The target is a bacterial virulence protein.

Target sequence: MNSEHEIVLYQVDNTNICVSVYYKDETFWLSQKVMAELFDCSTDNISLHLKNIFHEEELDETATTEIFSVVQREGTRDVTRKVKCYNLDAIIAVGYRVNSKKATRFRRMHLKRK

Starting antibody Fv, numbered sequentially along each chain: VH: DVQLQESGPGLVKPSQSLSLTCSVTGYDVYFIYRENWIRQFPGNKLEWMGYIGFSGTRVYNPSLKNRVSITRDTSKNQFFLKLNSVTAEDTARYYCTRRVARPLYWGQGTLVTVSA VL: DIVMTQSQKFMSTSVGDRVSITCKASQNIDDKLAWYQQKPGQSPKLLIYSASTRQTGVPDRFTGSGSGTDFTLTINNMKSEDLADYFCQQSNSFPYTFGAGTKLELK

This is the structural model for those sequences.
Amino acid sequence: MNSEHEIVLYQVDNTNICVSVYYKDETFWLSQKVMAELFDCSTDNISLHLKNIFHEEELDETATTEIFSVVQREGTRDVTRKVKCYNLDAIIAVGYRVNSKKATRFRRMHLKRK
Amino acid sequence: DVQLQESGPGLVKPSQSLSLTCSVTGYDVYFIYRENWIRQFPGNKLEWMGYIGFSGTRVYNPSLKNRVSITRDTSKNQFFLKLNSVTAEDTARYYCTRRVARPLYWGQGTLVTVSA
Amino acid sequence: DIVMTQSQKFMSTSVGDRVSITCKASQNIDDKLAWYQQKPGQSPKLLIYSASTRQTGVPDRFTGSGSGTDFTLTINNMKSEDLADYFCQQSNSFPYTFGAGTKLELK
């Protein structure tokens, strides 16, 4: 294991939405699947937004993306899987692009910090 | 429109630390940004020094890795550059910038001279 | 580090001309190339990003082209206000790096 991480439940402010996140390097990391749950949209939609974010150079992929090695139980055996995850910068950037009620609530929470 | 203004001492002695402040004012409809420091040497050569992202991610030019620090005070809408152990070769015009989704905003730059 | 080379340090031109400024990357950077304009006494200004996309407010006479390692900024119908230094910058890999610049001058 080249990196340590924790799974943390995070409640989105003023909502009943809770997500499991990886915590590493003083920031949170989500897979595309978890982002799709967070923003109530398809994984394909998340993937498209990430592609556009990096192509438009809004964020640097290497600075905001990391591959986590996690152990998952499959049947009677543990299997190590590699999961691509995105840090808080990328998560917020996707949240500003997704057109959904959950994403609108997410954007309002981030605006309050400004 | 977003406006950026650099401030700090214009003269720094060798071996000391250079410290600059970037003050950010104005309206911005975009909330995804990276706040960079870029310097321009005599002869016009530009060098990217690093940035701090809106959630605190820091990225530095490896050529400056042990000398550079970028920090932020979000309550004052300011971000900072510290460059340690300066020499005459660090004499340059220092710019702060803010990259948002489309626009890139630059401050006017502040000249820092490193001289005994 | 990726070295960005602008082989022409100076270019002489006239109002109305078509001017092409080149930039070469030392390795493939896909389309992750920006062009900046810097007039005397001013900060650099972003003209083109992603090799060919004009920044909002930049006149149509500025066009960017190329991908991979070879890139070109073209100014059609050169105007006197276009006399400036022009820099390319890659954002494919850290550290971001700039070309040394090309200065447009009147003949």

Every structure here is a computed model of the complex, and every binding outcome is a prediction rather than a measurement.

Step 1. Introduce VH S55Q and VL S50N and what you get is a predicted decline in binding. VH Ser55 packs against target Leu88 and hydrogen-bonds to Asp89, while VL Ser50 only grazes target His55 and Glu57. The variant cannot be placed reliably. Glutamine may be too long for the serine's site, but the mutations are not tested apart. The starting design remains the running best.

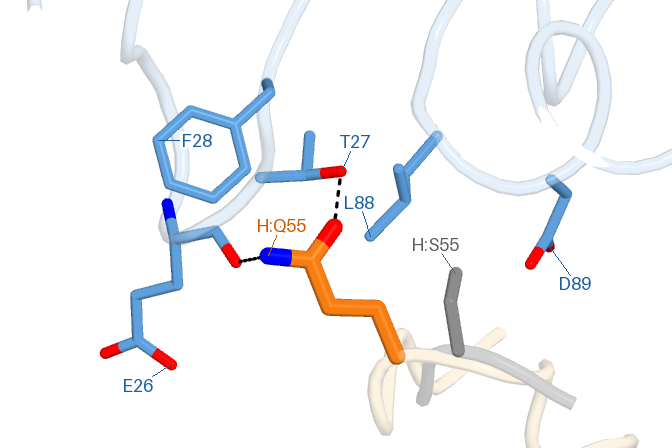
VH S55Q near target Leu88 and Asp89, with the old side chain gray, the new one orange and target residues blue. Dashes in these pictures mark polar contacts in a single prediction; the discussion ignores those that don't recur across predictions.

Step 2. Predicted affinity for VH F31P with VL F94L and Y96R: improved. In CDR-L3, Arg96 replaces the tyrosine's hydrogen bond to target Asp60 with a salt bridge, and Leu94 stays against Asp60 while giving up target Ala63. VH Pro31 packs on target Tyr96, whereas the phenylalanine lay on Leu111. Pairing opposite charges is a plausible source of the gain, though no single mutation can be credited. All three are carried forward.

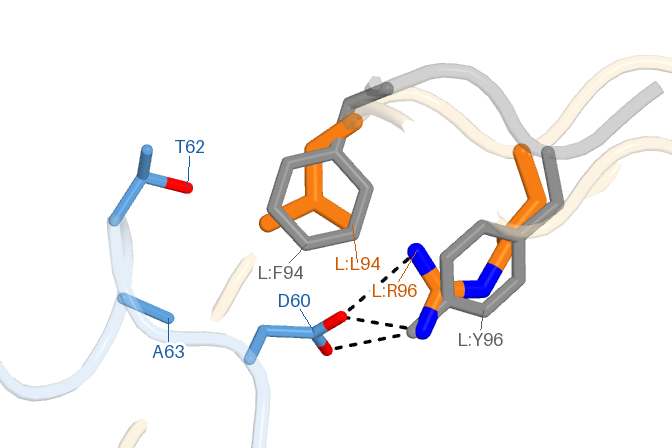
VL F94L and Y96R beside target Asp60, Thr62 and Ala63.

Step 3. Introduced together, VH Y30G, VH Y51F and VL S50G give a predicted affinity that is severely compromised. VH Tyr30 hydrogen-bonds to target Glu58 and VH Tyr51 to target Asp60, and neither replacement has a hydroxyl to offer. VL Ser50 has little contact to lose. No dependable model emerges, so the cause is uncertain, and the mutations are dropped.

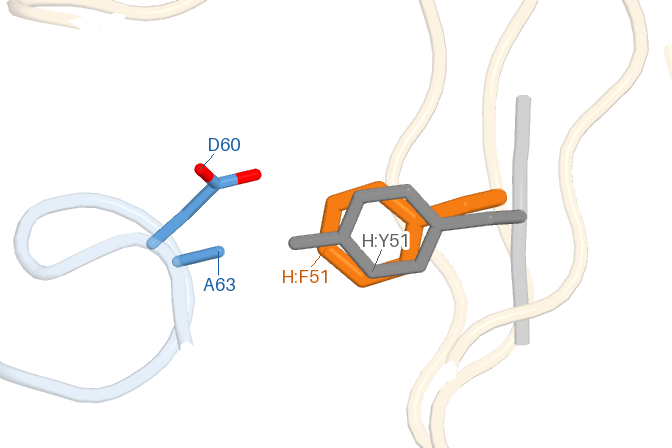
VH Y51F near target Asp60 and Ala63.

Step 4. Introduce VH Y51L and F54Y and predicted binding declines. In CDR-H2, Leu51 hardly reaches target Asp60, losing the tyrosine's hydrogen bond and packing. Tyr54 keeps the phenylalanine's contact with target Ile92 and adds hydrogen bonds to His110 and Lys114. The loss at Asp60 may outweigh these additions, and the running best stands.

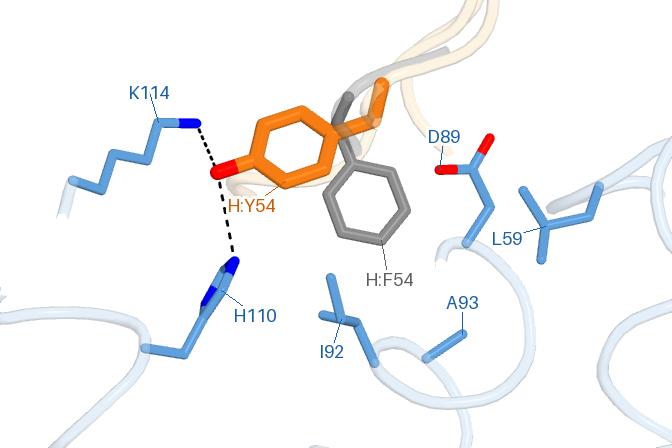
VH F54Y among target Asp89, Ile92, His110 and Lys114.

Step 5. Predicted affinity for VH F54R with VL L94H and R96S: much reduced. A charged side chain replaces the ring lying on target Asp89 and Ile92, a polar ring replaces the leucine against target Asp60, and serine cannot preserve the salt bridge to Asp60. Any of these could matter, and the model is too uncertain to say which. None is kept.

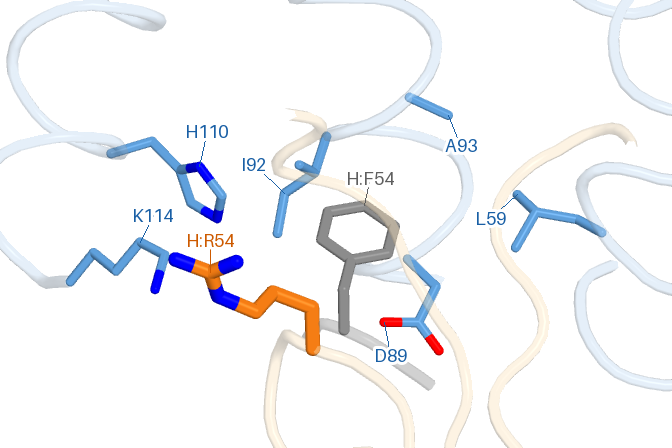
VH F54R near target Asp89 and Ile92.

Step 6. VH Y30I and VL K32Y give a predicted affinity that is sharply lower. Isoleucine cannot make the hydrogen bond from VH Tyr30 to target Glu58, and tyrosine removes the positive charge of VL Lys32, which lies against target Glu57. Poorer matching to this acidic loop is possible, but there is no trustworthy pose to confirm it. Both are discarded.

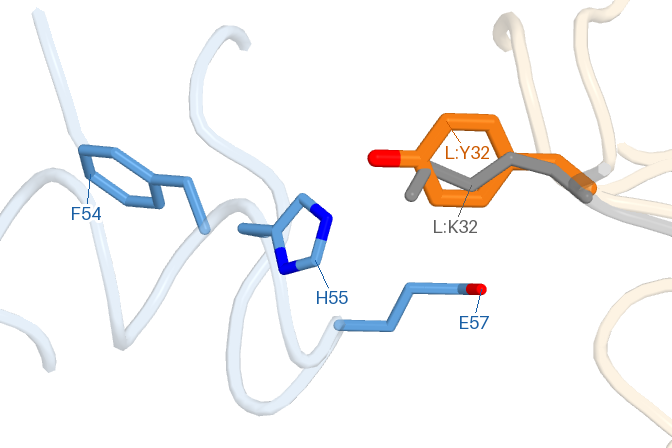
VL K32Y laid onto the earlier design's pose, near target His55 and Glu57.

Step 7. Introduce VH T57K and R99K and what you get is weaker predicted binding. VH Thr57 hydrogen-bonds to target Asn87 and Asp89 and packs on Ala63, but the longer lysine only brushes this patch. In CDR-H3, Lys99 still touches target Glu57 but loses the arginine's salt bridge. Suitable charge seems insufficient without suitable geometry. The running best is unchanged.

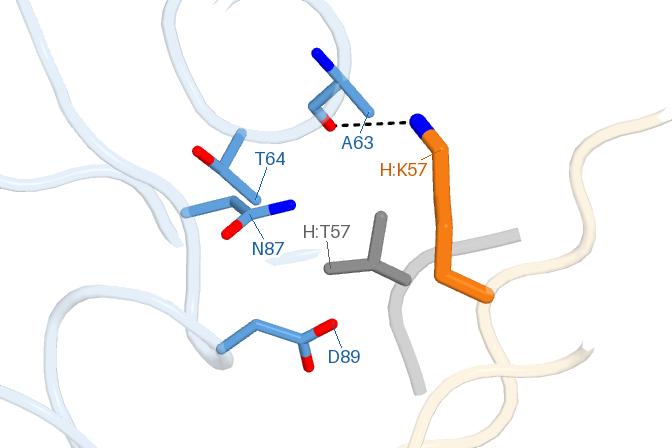
VH T57K near target Ala63, Asn87 and Asp89.

Step 8. Predicted affinity for VH R99Y and VL S91P: compromised. Both original residues engage target Glu57, VH Arg99 by a salt bridge and VL Ser91 by a hydrogen bond. Tyrosine is uncharged and proline cannot donate a hydrogen bond, so the glutamate probably loses support, although the variant has no reliable placement. Neither mutation is retained.

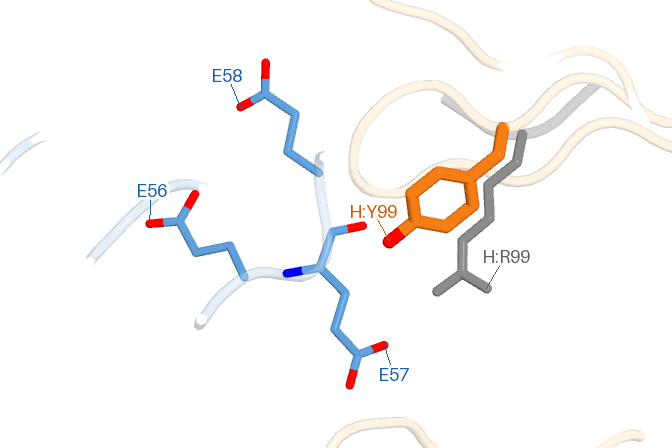
VH R99Y beside target Glu56, Glu57 and Glu58.

Step 9. Introduced into the binder, VH Y30F, VH G53R and VL S91G give a far lower predicted affinity. They remove the hydroxyls that bond to target Glu58 from VH Tyr30 and to Glu57 from VL Ser91. They also put a bulky arginine where VH Gly53 skims target Asp89. Crowding or lost hydrogen bonds could be responsible, but the pose is unresolved. The set is dropped.

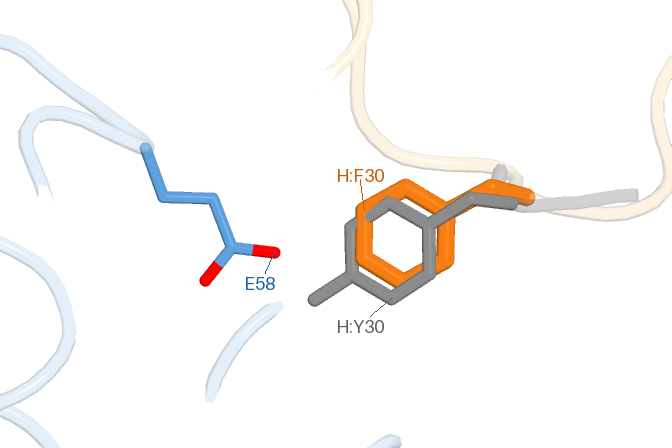
VH Y30F laid onto the earlier design's pose, beside target Glu58.

Step 10. Introduce VH R34W and T57K and predicted binding falls steeply. In CDR-H1, Arg34 forms a salt bridge with target Asp60, bonds to the backbone of Glu57 and packs on Leu59. A broad tryptophan ring may fit this polar site poorly, while Lys57 again displaces the threonine that bonds to target Asn87 and Asp89. No credible complex emerges, and the running best stays.

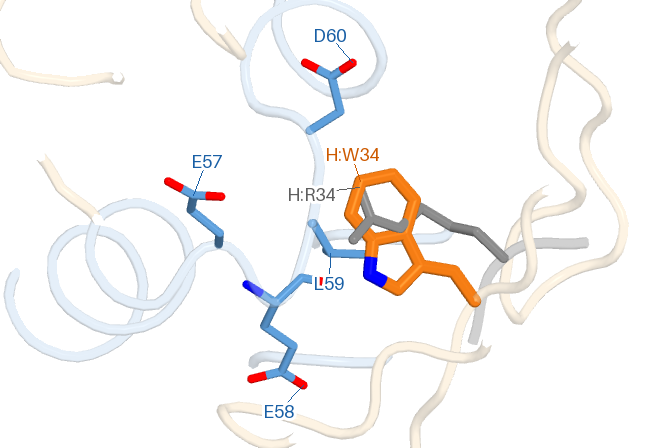
VH R34W near target Glu57, Leu59 and Asp60.

Step 11. Predicted affinity for VH P31L and VL K32M: greatly compromised. Leucine replaces the compact, rigid proline on target Tyr96, and methionine keeps roughly the lysine's shape beside target Glu57 but lacks its charge. With no settled pose, altered loop shape and lost attraction remain only possible explanations. Both mutations are set aside.

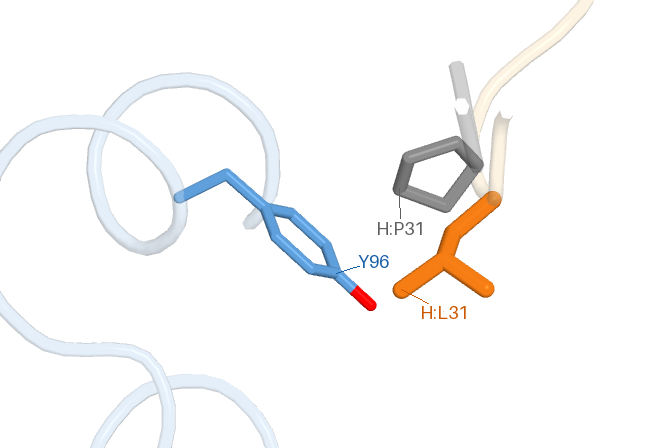
VH P31L laid onto the earlier design's pose, beside target Tyr96.

Step 12. VH F54L, G56S and R58H give a predicted affinity that is reduced. Leu54 still packs on target Ile92 and bonds to Asp89 through backbone. Ser56 loses the glycine's faint touch on Asp89, and VH position 58 has no stable contact before or after. VH Ser55 also stops packing on Asp89. These modest changes do not clearly explain the decline, and the variant is dropped.

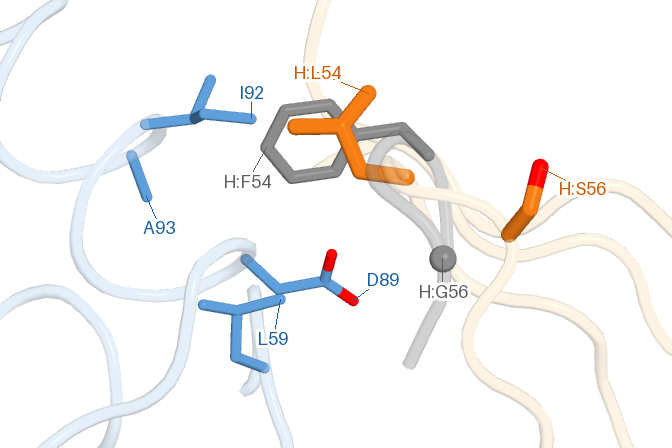
VH F54L and G56S near target Asp89 and Ile92.

Step 13. Introduce VH F54L and G56V and what you get is essentially no shift in predicted binding. Leu54 behaves as before, while Val56 packs on target Thr27, Asn87 and Leu88 and makes a backbone hydrogen bond to Asp89. Elsewhere, VL Lys32 and Leu94 lose their packing on target Glu57 and Asp60, so gains and losses may cancel. Leucine appears tolerable at VH position 54 in this company, but the running best stands.

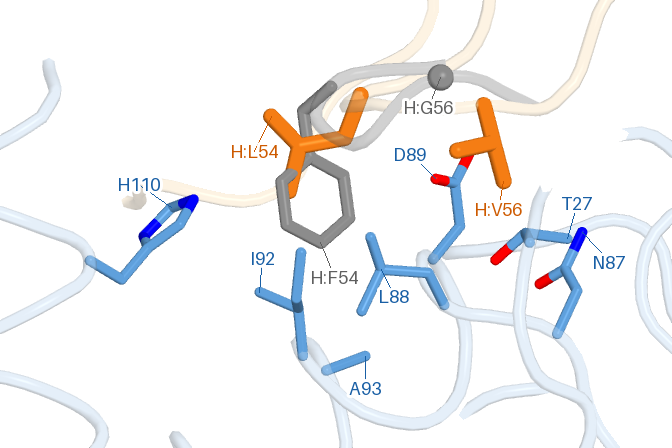
VH F54L and G56V near target Thr27, Asn87, Leu88, Asp89 and Ile92.

Step 14. Predicted affinity for VH R58Y and VL R96M: far lower. VH Arg58 has no lasting target contact, whereas VL Arg96 forms a salt bridge with target Asp60 that methionine cannot replace. That loss is the likelier cause, though the variant cannot be placed with confidence and an indirect VH effect is possible. Neither is kept.

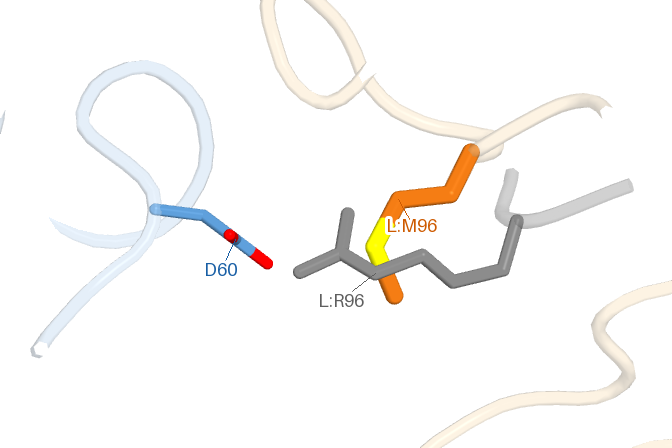
VL R96M beside target Asp60.

Step 15. Introduced into the binder, VH S55T, T57S and R102K give a predicted affinity that is about conserved. Thr55 and Ser57 both hydrogen-bond to target Asp89, although the former contacts with Leu88, Ala63 and Asn87 lapse. Lys102 loses only a marginal touch on target Glu56. Small hydroxyl side chains seem fairly interchangeable around Asp89. The running best does not change.

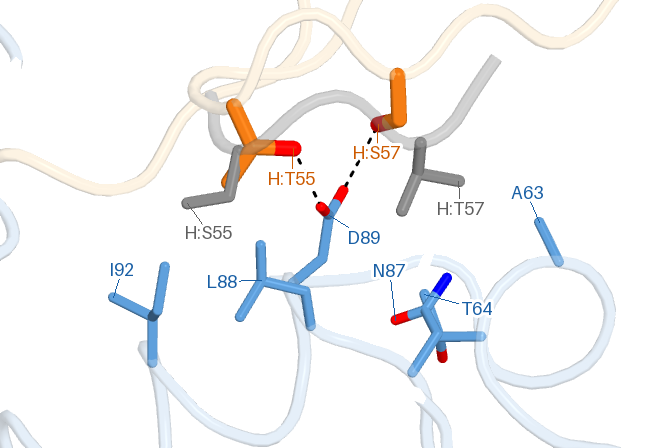
VH S55T and T57S near target Asn87, Leu88 and Asp89.

Step 16. Introduce VH A101K and VL K32R and what you get is a predicted improvement in binding. In CDR-L1, the lysine only packed on target Glu57. Arg32 forms a salt bridge with it, packs on His55, and hydrogen-bonds to that histidine, including its backbone. Arginine's broad guanidinium group can serve several partners at once, which probably explains the gain, since VH position 101 makes no steady contact in either form. Both mutations join the running best.

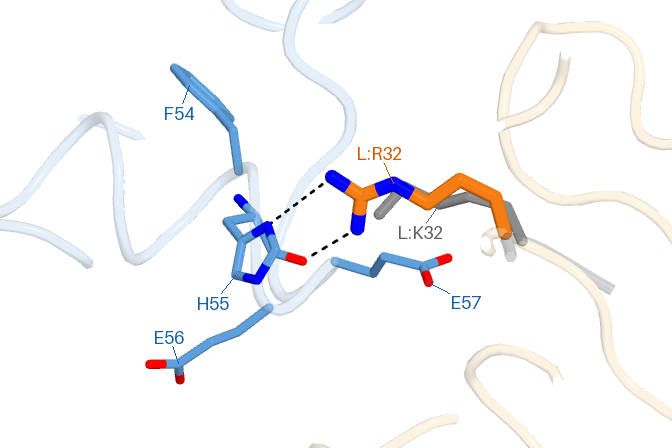
VL K32R beside target His55 and Glu57.

Step 17. Predicted affinity for VH Y30N and R34Q: improved. Asn30 gives up the tyrosine's contacts with target Glu58. Gln34 exchanges the salt bridge to target Asp60 for a hydrogen bond and loses the bond to the Glu57 backbone. VH Lys101 now packs on Glu58, but the contacts do not readily explain the gain. They do suggest that neither VH Tyr30 nor Arg34 is indispensable. Both mutations are carried forward.

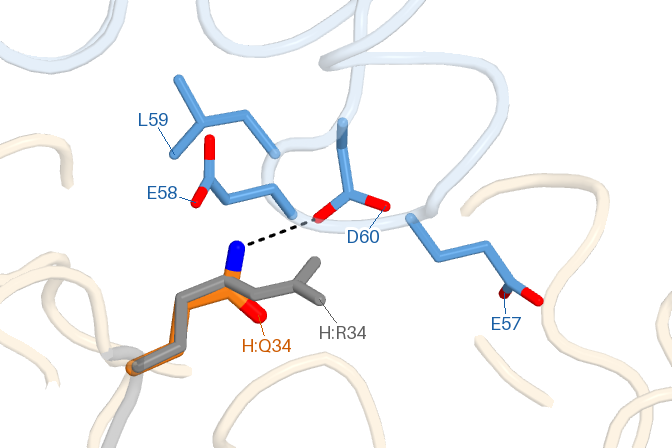
VH R34Q near target Glu57, Glu58 and Asp60.

Step 18. VL R32Y and L94Q give a predicted affinity that is compromised. Tyr32 packs on target His55 and Glu57 but lacks the arginine's hydrogen bonds and salt bridge. Gln94 adds hydrogen bonds to target Asp60 and Thr62, the latter through backbone, while VH Tyr51 loses its hold on Asp60. The losses appear to outweigh the gains, and both mutations are dropped.

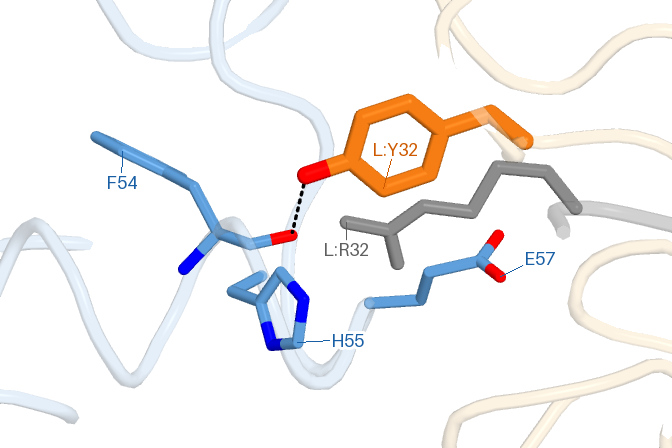
VL R32Y beside target His55 and Glu57.

The overall best is the design from step 17, carrying VH Y30N, F31P, R34Q and A101K with VL K32R, F94L and Y96R. Its predicted binding is far better than that of the starting design, and its interface is modeled with moderate confidence.

Final sequence: VH: DVQLQESGPGLVKPSQSLSLTCSVTGYDVNPIYQENWIRQFPGNKLEWMGYIGFSGTRVYNPSLKNRVSITRDTSKNQFFLKLNSVTAEDTARYYCTRRVKRPLYWGQGTLVTVSA VL: DIVMTQSQKFMSTSVGDRVSITCKASQNIDDRLAWYQQKPGQSPKLLIYSASTRQTGVPDRFTGSGSGTDFTLTINNMKSEDLADYFCQQSNSLPRTFGAGTKLELK

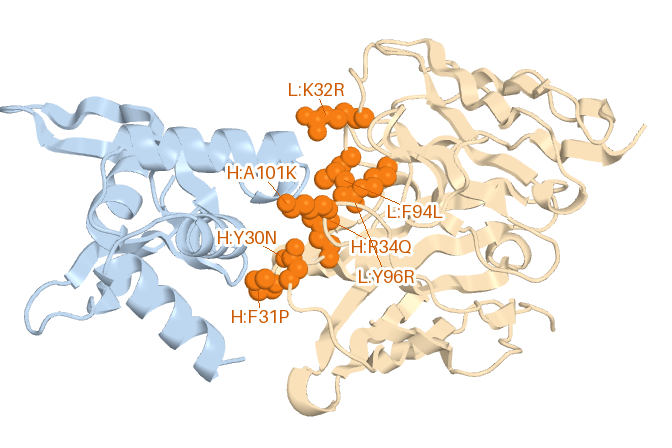
The final complex, with the target pale blue, the binder pale orange and side chains that differ from the start as orange spheres.

The predictions favor a binder that meets the target's acidic stretch from Glu56 to Asp60 with well-placed positive charges and hydrogen-bond donors. Target Asp60 takes a salt bridge from VL Arg96, hydrogen bonds from VH Tyr51 and Gln34, and packing from VL Leu94. Target Glu57 takes VL Arg32, VH Arg99 and the hydroxyl of VL Ser91, with VL Arg32 also holding His55. In the final model, VH Lys101 pairs with target Glu56, though it sits near the like charge of target Arg97.

Around target Asp89, the predictions favor small hydroxyl side chains at VH positions 55 and 57. The neighboring nonpolar surface suits hydrophobic ones: VH Phe54, or possibly leucine, on target Ile92, VH Ile32 on Leu59 and Ala93, and VH Pro31 on Tyr96.

The models generally disfavor removing the charge at VL 32, VL 96 or VH 99, losing the hydroxyl at VH 51 or VL 91, and placing long side chains at VH 55 or 57 or tryptophan at VH 34. Since these mutations all come in combinations, they are cautions rather than isolated effects. Charge is not needed everywhere, as neutral VH Gln34 illustrates, and added contacts need not raise predicted affinity when existing ones to target Glu57 or Asp60 are lost.